Biochemist: The target is cyclin-dependent kinase 2-associated protein 1, and the binder is an antibody Fv with heavy (HC) and light (LC) chains.

Target: MQAMSTTSNQVPQSKYAELLVIIEELGKEIRPTYAGSKSAMERLKRGIIHARGLVRECLAETERNARS

Starting design: VH: EVQLQQSGPELVKPGASVKMSCKASGYDFTEYEMHWVKQKPGQGLEWIGYILPLFVSTKYNEKFKGKATLTSDKSSSTAYMELSSLASEDSAVYYCARLYQGLVFDYWGQGTLVTVSA VL: NIMMTQSPSSLAVSAGEKVTMSCKSSQSLFDSFHRRNSLAWYQQKPGQSPKLLIYWVSTRYSGVPDRFTGSGSGTDFTLTISSVQAEDLAVYYCHQGLDDSTFGGGTKLEIK

Predicted complex (target, then binder):
């Protein structure tokens, strides 16, 4: 944890690593959503859209790597 | 190829309502939030709210609750904003803008000028 | 609401000079989904819609010249133009999208 960056450009993430972070964050919203939290439900909805975008980027990155 | 084409200028009387449109093309309209931003002449940018068409979700800046109503039509890839009970302080250019990753607006419409004149 | 405060409100410089402008937020802009600070800069040239310059504090959007540099951390952020050109005449807005988008008041840049 000591090496954690505070600047966005210096986070050492692949698109796959970013997707895993978003999946983890979405998971945190599931139980509160089922418990009836409207704010958790809205965060979940927005998070699902972001995750779908990252899946598309991961597929594109995988296609580029397969050609190299 | 992403384009946001807004409806033309409106000249309206105090107390009336206006409904403007923002037609999206070049991407999947249902998968991105559409935001609306107000800019009075010579002034800065003020966020109004968004609609997320996939879930038919909206959120409003508290200042614009009761003033603005955001809707969309998925079949025409068009977002709408209706402004009610118009007054002189509502005279402004209104932009639609697509939310991109990083919570930023990567594409903006050309703006719709609303002029409220007695 | 997260308040965004920009300074200066305006400035004028000669072409080729370095320009620095400031944006301060009333609280952290950390986005847990992206694990980055959600701070962006927009350029609005006269008569035009705003255009995205920089997001995540320092990432240039596609097509933005490398003379535009964003920096900052915590609640203090800076946009720097290393060698101002005539076409940089604009108002520059900082923006946060983390909690109900808010914009700074803008910094108007004029070229002498």
């Amino acid at each position: 944890m000591q090496a954690m960056s505070t600047t966005s450009n210096q986070v050492p993430q692949s698109k796959y690593a970013e997707l895993l972070v978003i999946i983890e964050e979405l998971g945190k919203e599931i139980r509160p959503t089922y418990a009836g939290s409207k704010s958790a439900m809205e965060r979940l909805k927005r998070g699902i859209i972001h995750a779908r975008g990252l899946v598309r980027e991961c597929l594109a990155e995988t296609e580029r790597n397969a050609r190299s | 190829e992403v384009q946001l084409q807004q409806s033309g200028p409106e000249l309206v009387k105090p107390g009336a309502s206006v409904k403007m449109s923002c037609k999206a093309s070049g991407y999947d309209f249902t998968e991105y939030e559409m935001h609306w931003v107000k800019q009075k002449p010579g002034q800065g940018l003020e966020w109004i709210g968004y609609i997320l068409p996939l879930f038919v979700s909206t959120k409003y800046n508290e200042k614009f609750k009761g003033k603005a109503t955001l809707t969309s039509d998925k079949s025409s890839s068009t977002a709408y904003m209706e402004l009610s009970s118009l007054a002189s302080e509502d005279s402004a250019v209104y932009y639609c803008a697509r939310l991109y990753q990083g919570l930023v607006f990567d594409y903006w419409g050309q703006g719709t000028l609303v002029t409220v004149s007695a | 609401n997260i308040m965004m405060t920009q300074s200066p409100s305006s400035l004028a410089v000669s072409a080729g000079e370095k320009v620095t402008m400031s944006c301060k937020s009333s609280q952290s802009l950390f986005d847990s989904f992206h694990r980055r600070n959600s701070l962006a800069w927009y350029q609005q040239k006269p008569g035009q819609s705003p255009k995205l310059l920089i997001y995540w504090v320092s990432t240039r959007y596609s097509g933005v010249p490398d003379r535009f540099t964003g920096s900052g951390s915590g609640t203090d952020f800076t946009l720097t133009i290393s060698s101002v050109q005539a076409e940089d005449l604009a108002v520059y807005y900082c923006h946060q999208g983390l909690d109900d988008s808010t914009f700074g008041g803008g910094t108007k840049l004029e070229i002498k």

Where is the site?

Structural biologist: On a largely helical surface mixing charged and hydrophobic side chains. Numbering is sequential along each chain, and residues without HC or LC belong to the target. Every structure and binding effect here is computed, not measured.

Biochemist: HC Leu54, in CDR-H2, packs against Ile49, while LC Arg36, in CDR-L1, touches Val11 and pairs with Glu18. Would HC Leu54Met/LC Arg36Tyr disrupt binding?

Structural biologist: Yes, predicted binding suffers, and no reliable pose emerges. Losing the salt bridge is a plausible cause, but the methionine could also contribute.

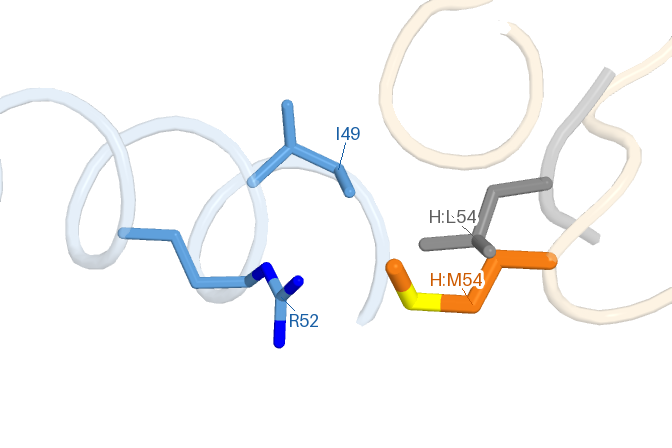
HC Leu54Met near Ile49 and Arg52, with the old side chain gray, the new one orange and target residues blue. Each close-up shows one of several predicted models, with close polar atoms joined by dashes; the discussion ignores those that don't recur across predictions.

Biochemist: HC Tyr50 lies against Arg46. Describe the change in predicted affinity from HC Tyr50Phe.

Structural biologist: It falls, and the binder's placement becomes uncertain. Only a hydroxyl is removed, suggesting that this polar group matters near the charged arginine.

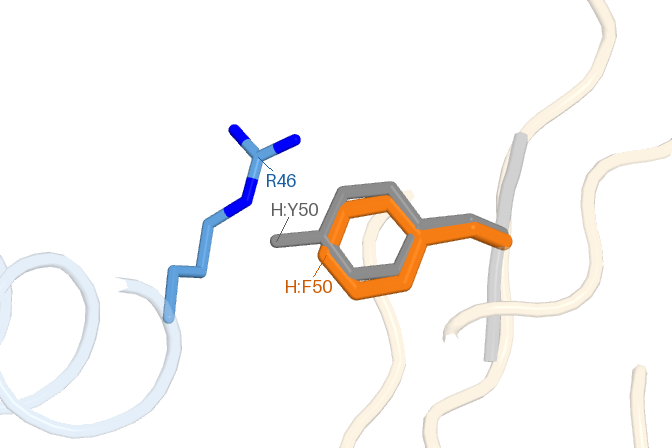
HC Tyr50Phe beside Arg46, overlaid on the working design's pose.

Biochemist: HC Tyr32 has no consistent target contact, while HC Phe55 rests on Lys45 and Ile49. Should I prioritize HC Tyr32Asp/Phe55Leu?

Structural biologist: No, predicted binding falls, without a dependable pose. Leucine may cover that patch less well than a ring, though the aspartate could also unsettle CDR-H1.

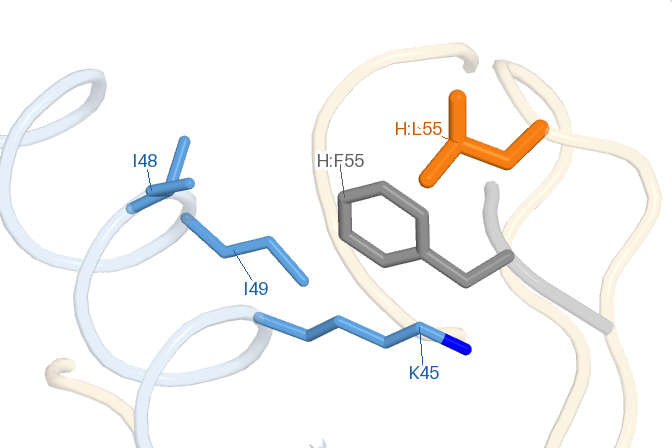
HC Phe55Leu with Lys45, Ile48 and Ile49.

Biochemist: HC Glu31 forms salt bridges with Arg52 and Arg56. Good or bad for binding: HC Glu31Tyr/Phe55Leu, which again changes the ring on Lys45 and Ile49?

Structural biologist: Bad, by prediction, and the pose is again unresolved. Tyrosine cannot balance the arginines' charge, but the accompanying leucine prevents a clean attribution.

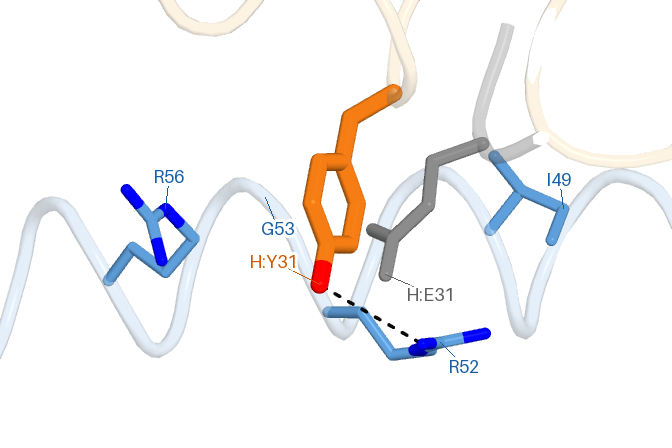
HC Glu31Tyr near Arg52 and Arg56.

Biochemist: LC Ser32 grazes Val21 and Glu25, and LC Phe33 packs against Ile22, Glu25, Leu26 and Gly47. Is LC Ser32Pro/Phe33Met an upgrade?

Structural biologist: Yes, a predicted upgrade, and it becomes the working design. Proline grazes the same residues, and methionine keeps only Ile22 and Glu25, so contacts don't explain the gain. Proline may stiffen the loop helpfully.

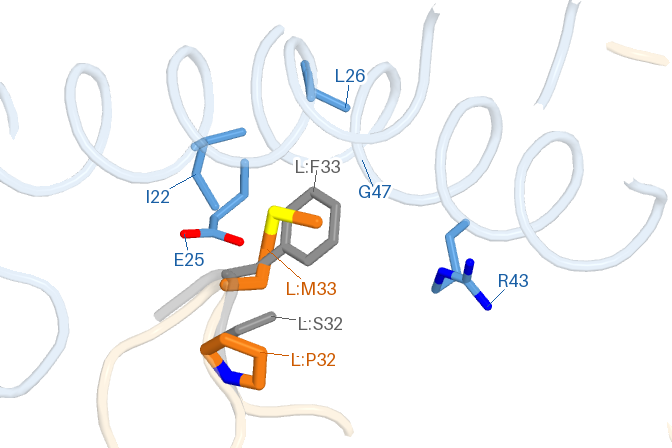
LC Ser32Pro/Phe33Met with Ile22, Glu25, Leu26 and Gly47.

Biochemist: HC Glu31 still pairs with Arg52 and Arg56. What happens to binding if we go with HC Glu31Asp?

Structural biologist: It is predicted to improve, so we keep the mutation. Aspartate retains both salt bridges and also packs against Arg52. Nearby, HC Thr30 gains a hydrogen bond to Arg52, and HC Asp28 packs and pairs with Arg56. The shorter acid probably lets the loop settle closer.

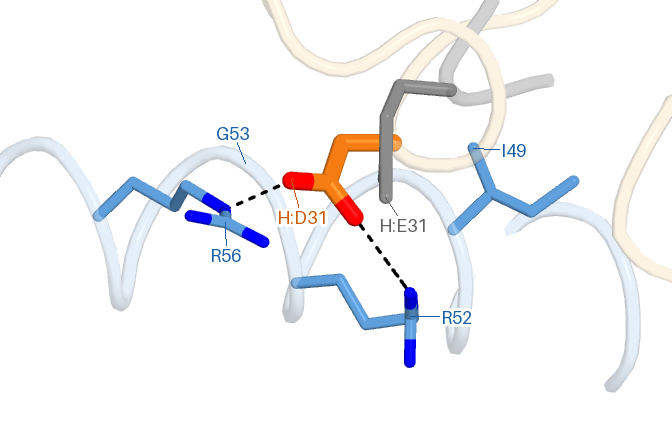
HC Glu31Asp with Arg52 and Arg56.

Biochemist: HC Tyr32 now brushes Ile49, Gly53 and Glu57. Would HC Tyr32His disrupt binding?

Structural biologist: No, predicted binding looks undisturbed, and the working design stays. Histidine brushes only Ile49, while HC Leu52 loses Arg46 and HC Gln101 loses a backbone hydrogen bond to His50. These contacts appear to contribute little.

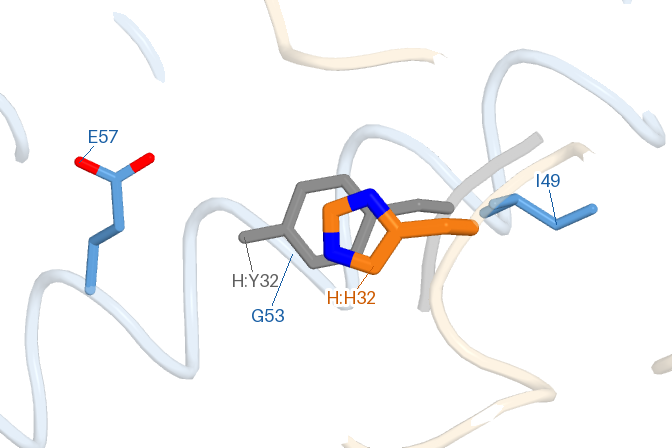
HC Tyr32His near Ile49, Gly53 and Glu57.

Biochemist: HC Leu52 sits against Lys45, Arg46 and Ile49, and LC Arg36 still meets Val11 and Glu18. How does predicted affinity change with HC Leu52Tyr/LC Arg36Lys?

Structural biologist: It falls sharply, and the pose shifts. Tyrosine keeps Ile49 and hydrogen-bonds to Arg52, but lysine finds no lasting partner, and CDR-H1 loses several contacts with Arg52 and Arg56. The bulky ring may displace the binder, or lysine may be a poor substitute for arginine's broad guanidinium group.

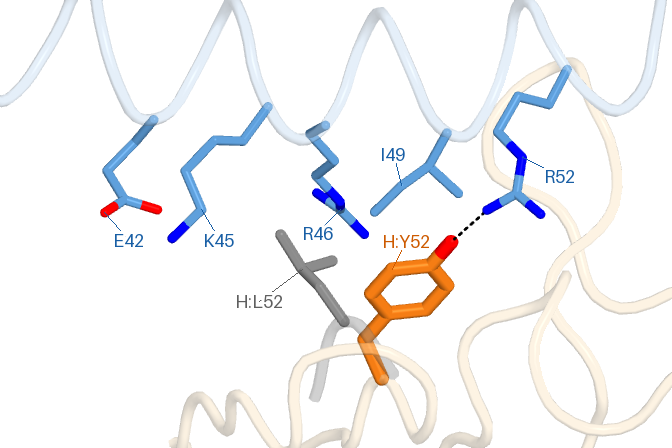
HC Leu52Tyr with Lys45, Arg46, Ile49 and Arg52.

Biochemist: HC Asp28 pairs with Arg56, LC Met33 touches Ile22 and Glu25, and LC His34 packs and hydrogen-bonds with His50. Should I prioritize HC Asp28Ile/LC Met33Phe/His34Gly?

Structural biologist: Yes, predicted binding rises, making this the working design. Isoleucine packs against Arg56 without the salt bridge, phenylalanine regains Leu26, and glycine merely skims Pro12. HC Tyr32 now packs on Gly53 and LC Arg36 on Pro12, although HC Thr30 and HC Leu52 lose contacts. Better packing may outweigh the lost polar bonds, but no single mutation can take the credit.

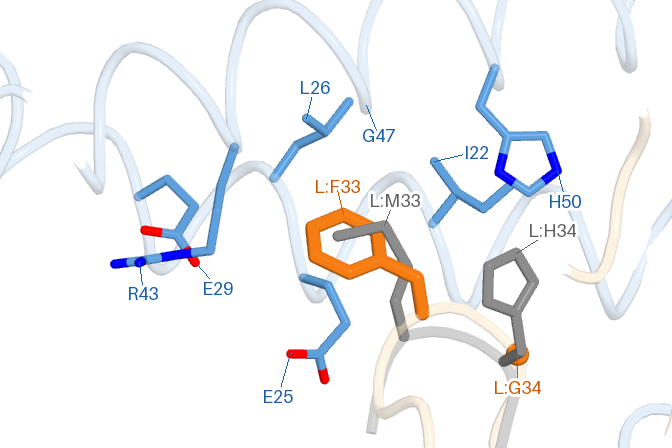
LC Met33Phe/His34Gly with Ile22, Glu25, Leu26 and His50.

Biochemist: HC Asp31 bridges Arg52 and Arg56, LC Gly34 skims Pro12, and LC Ser38 has no regular partner. Good or bad: HC Asp31Glu/LC Gly34His/Ser38Ala?

Structural biologist: Very bad for predicted binding. Glutamate keeps both salt bridges, histidine only grazes Ile22 and His50, and alanine makes no steady contact. Packing is lost between HC Tyr32 and Gly53, LC Arg35 and Glu25, and LC Arg36 and Pro12. That fits the earlier preference for the shorter acid, though the LC mutations may matter too.

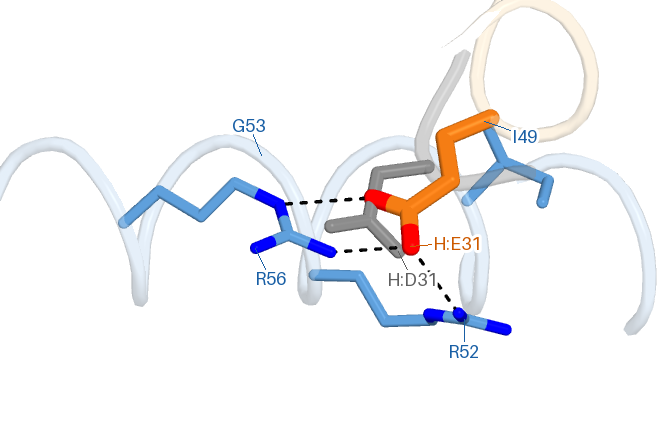
HC Asp31Glu with Arg52 and Arg56.

Biochemist: HC Asp31 holds those arginines, and HC Phe55 now covers Lys45, Ile48 and Ile49. Is HC Asp31Phe/Phe55Trp an upgrade?

Structural biologist: No, a large predicted downgrade, with no trustworthy pose. Phenylalanine cannot form the salt bridges, and tryptophan may be too big for its patch.

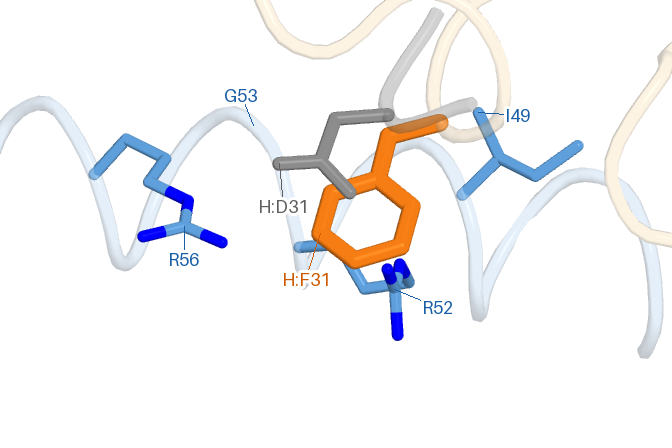
HC Asp31Phe near Arg52 and Arg56, overlaid on the working design's pose.

Biochemist: LC Phe33 lies on Ile22, Glu25 and Leu26. What happens with LC Phe33Met alone?

Structural biologist: Nothing really; predicted binding is roughly unchanged, and phenylalanine stays. Methionine gives up Leu26, while HC Leu52 recovers Lys45 and Arg46. This suggests that the earlier gains involving this position came mainly from the accompanying mutations.

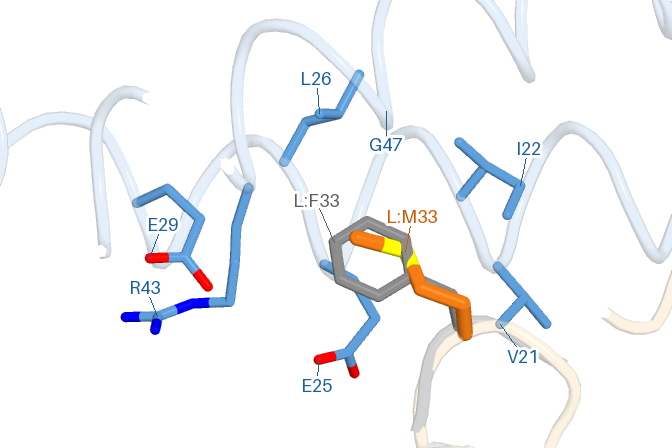
LC Phe33Met with Ile22, Glu25 and Leu26.

Biochemist: HC Ile28 leans on Arg56, and HC Asp31 pairs with both Arg52 and Arg56. Would HC Ile28Leu/Asp31Thr disrupt binding?

Structural biologist: Yes, severely in the prediction, leaving the pose in doubt. Threonine is near aspartate's size but neutral, so lost charge is the likelier cause, although leucine's effect isn't separated.

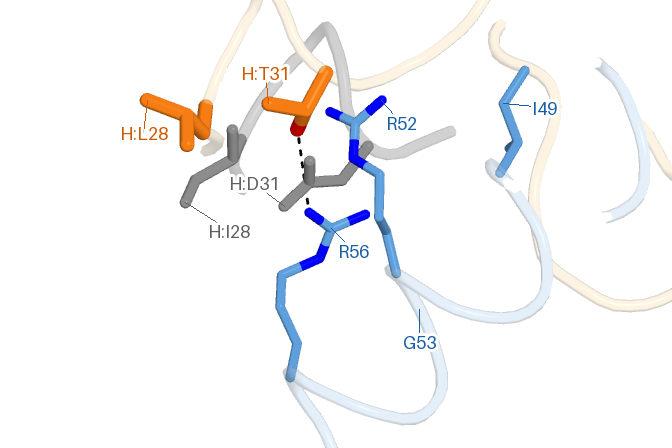
HC Ile28Leu/Asp31Thr near Arg52 and Arg56.

Biochemist: HC Phe55 packs against Lys45, Ile48 and Ile49. Describe the change in predicted affinity from HC Phe55Arg.

Structural biologist: It drops steeply, and no convincing pose remains. Arginine would put a positive charge on two isoleucines and beside a lysine, probably trading hydrophobic packing for repulsion.

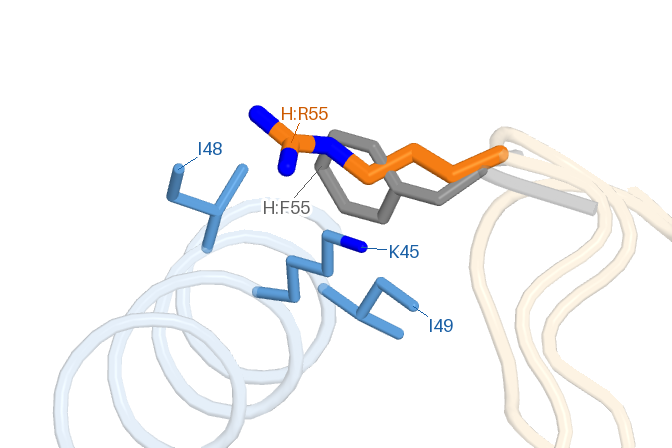
HC Phe55Arg near Lys45, Ile48 and Ile49, overlaid on the working design's pose.

Biochemist: HC Leu103, in CDR-H3, just reaches Arg46, and LC Phe33 contacts Ile22, Glu25 and Leu26. Should I prioritize HC Leu103Val/LC Phe33Leu?

Structural biologist: No particular reason; predicted binding is about the same, so the working design stands. Valine has no steady contact, and leucine keeps Ile22 and Glu25. LC Arg35 and LC Arg36 lose some packing, while HC Leu52 regains Lys45 and HC Gln101 its hydrogen bond to His50. Both positions seem to tolerate a smaller hydrophobic side chain.

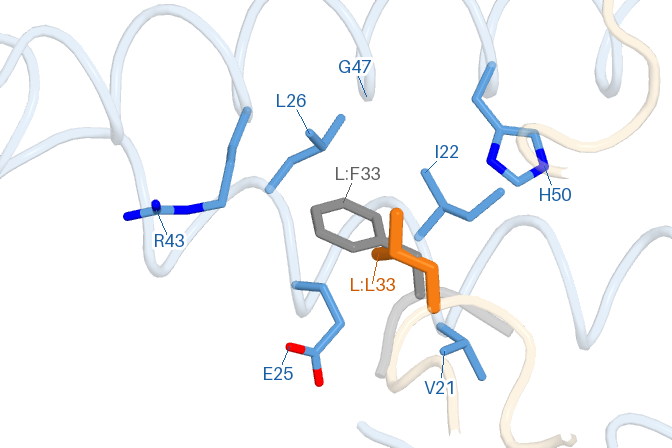
LC Phe33Leu with Ile22, Glu25 and Leu26.

Biochemist: Which design is best overall?

Structural biologist: The one carrying HC Asp28Ile/Glu31Asp and LC Ser32Pro/His34Gly. It is predicted to bind far better than the start, with moderate confidence in the interface.

Final design: VH: EVQLQQSGPELVKPGASVKMSCKASGYIFTDYEMHWVKQKPGQGLEWIGYILPLFVSTKYNEKFKGKATLTSDKSSSTAYMELSSLASEDSAVYYCARLYQGLVFDYWGQGTLVTVSA VL: NIMMTQSPSSLAVSAGEKVTMSCKSSQSLFDPFGRRNSLAWYQQKPGQSPKLLIYWVSTRYSGVPDRFTGSGSGTDFTLTISSVQAEDLAVYYCHQGLDDSTFGGGTKLEIK

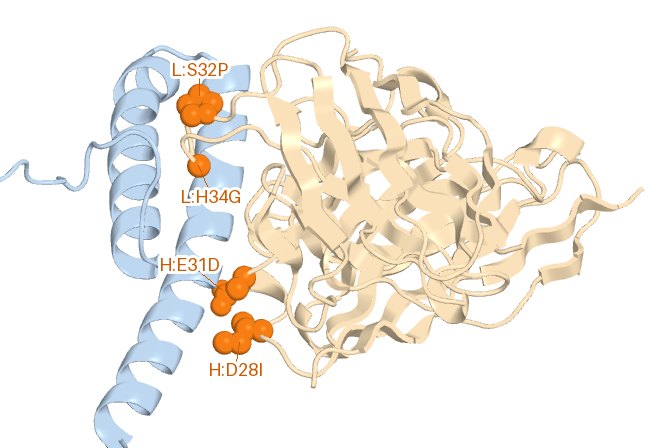
The final complex, with the target pale blue, the binder pale orange and side chains that differ from the start as orange spheres.

Biochemist: So what does this target want from a binder?

Structural biologist: The predictions favor complementary charges around hydrophobic packing. On the basic side, they favor a short acid at HC 31 for Arg52 and Arg56, and tyrosine at HC 50, whose hydroxyl can hydrogen-bond to Glu42 in the final model. HC Phe55 covers Lys45, Ile48 and Ile49, with HC Leu52 and HC Leu54 also on Ile49. On the acidic side, LC Arg36 pairs with Glu18. The salt bridges from HC Glu33 to Arg46 and from LC Arg35 to Glu24 and Glu25 fit this pattern, though neither residue is varied.

LC 33 accepts phenylalanine, methionine or leucine against Ile22, and HC 32 accepts tyrosine or histidine. HC Ile28, LC Pro32 and LC Gly34 are favored, but only as parts of combinations.

The clearest things to avoid are a positive charge at HC 55 and removing the HC Tyr50 hydroxyl. Neutralizing HC 31, resizing HC Phe55, enlarging HC Leu52 and replacing LC Arg36 also look unfavorable, although each appears only alongside another mutation.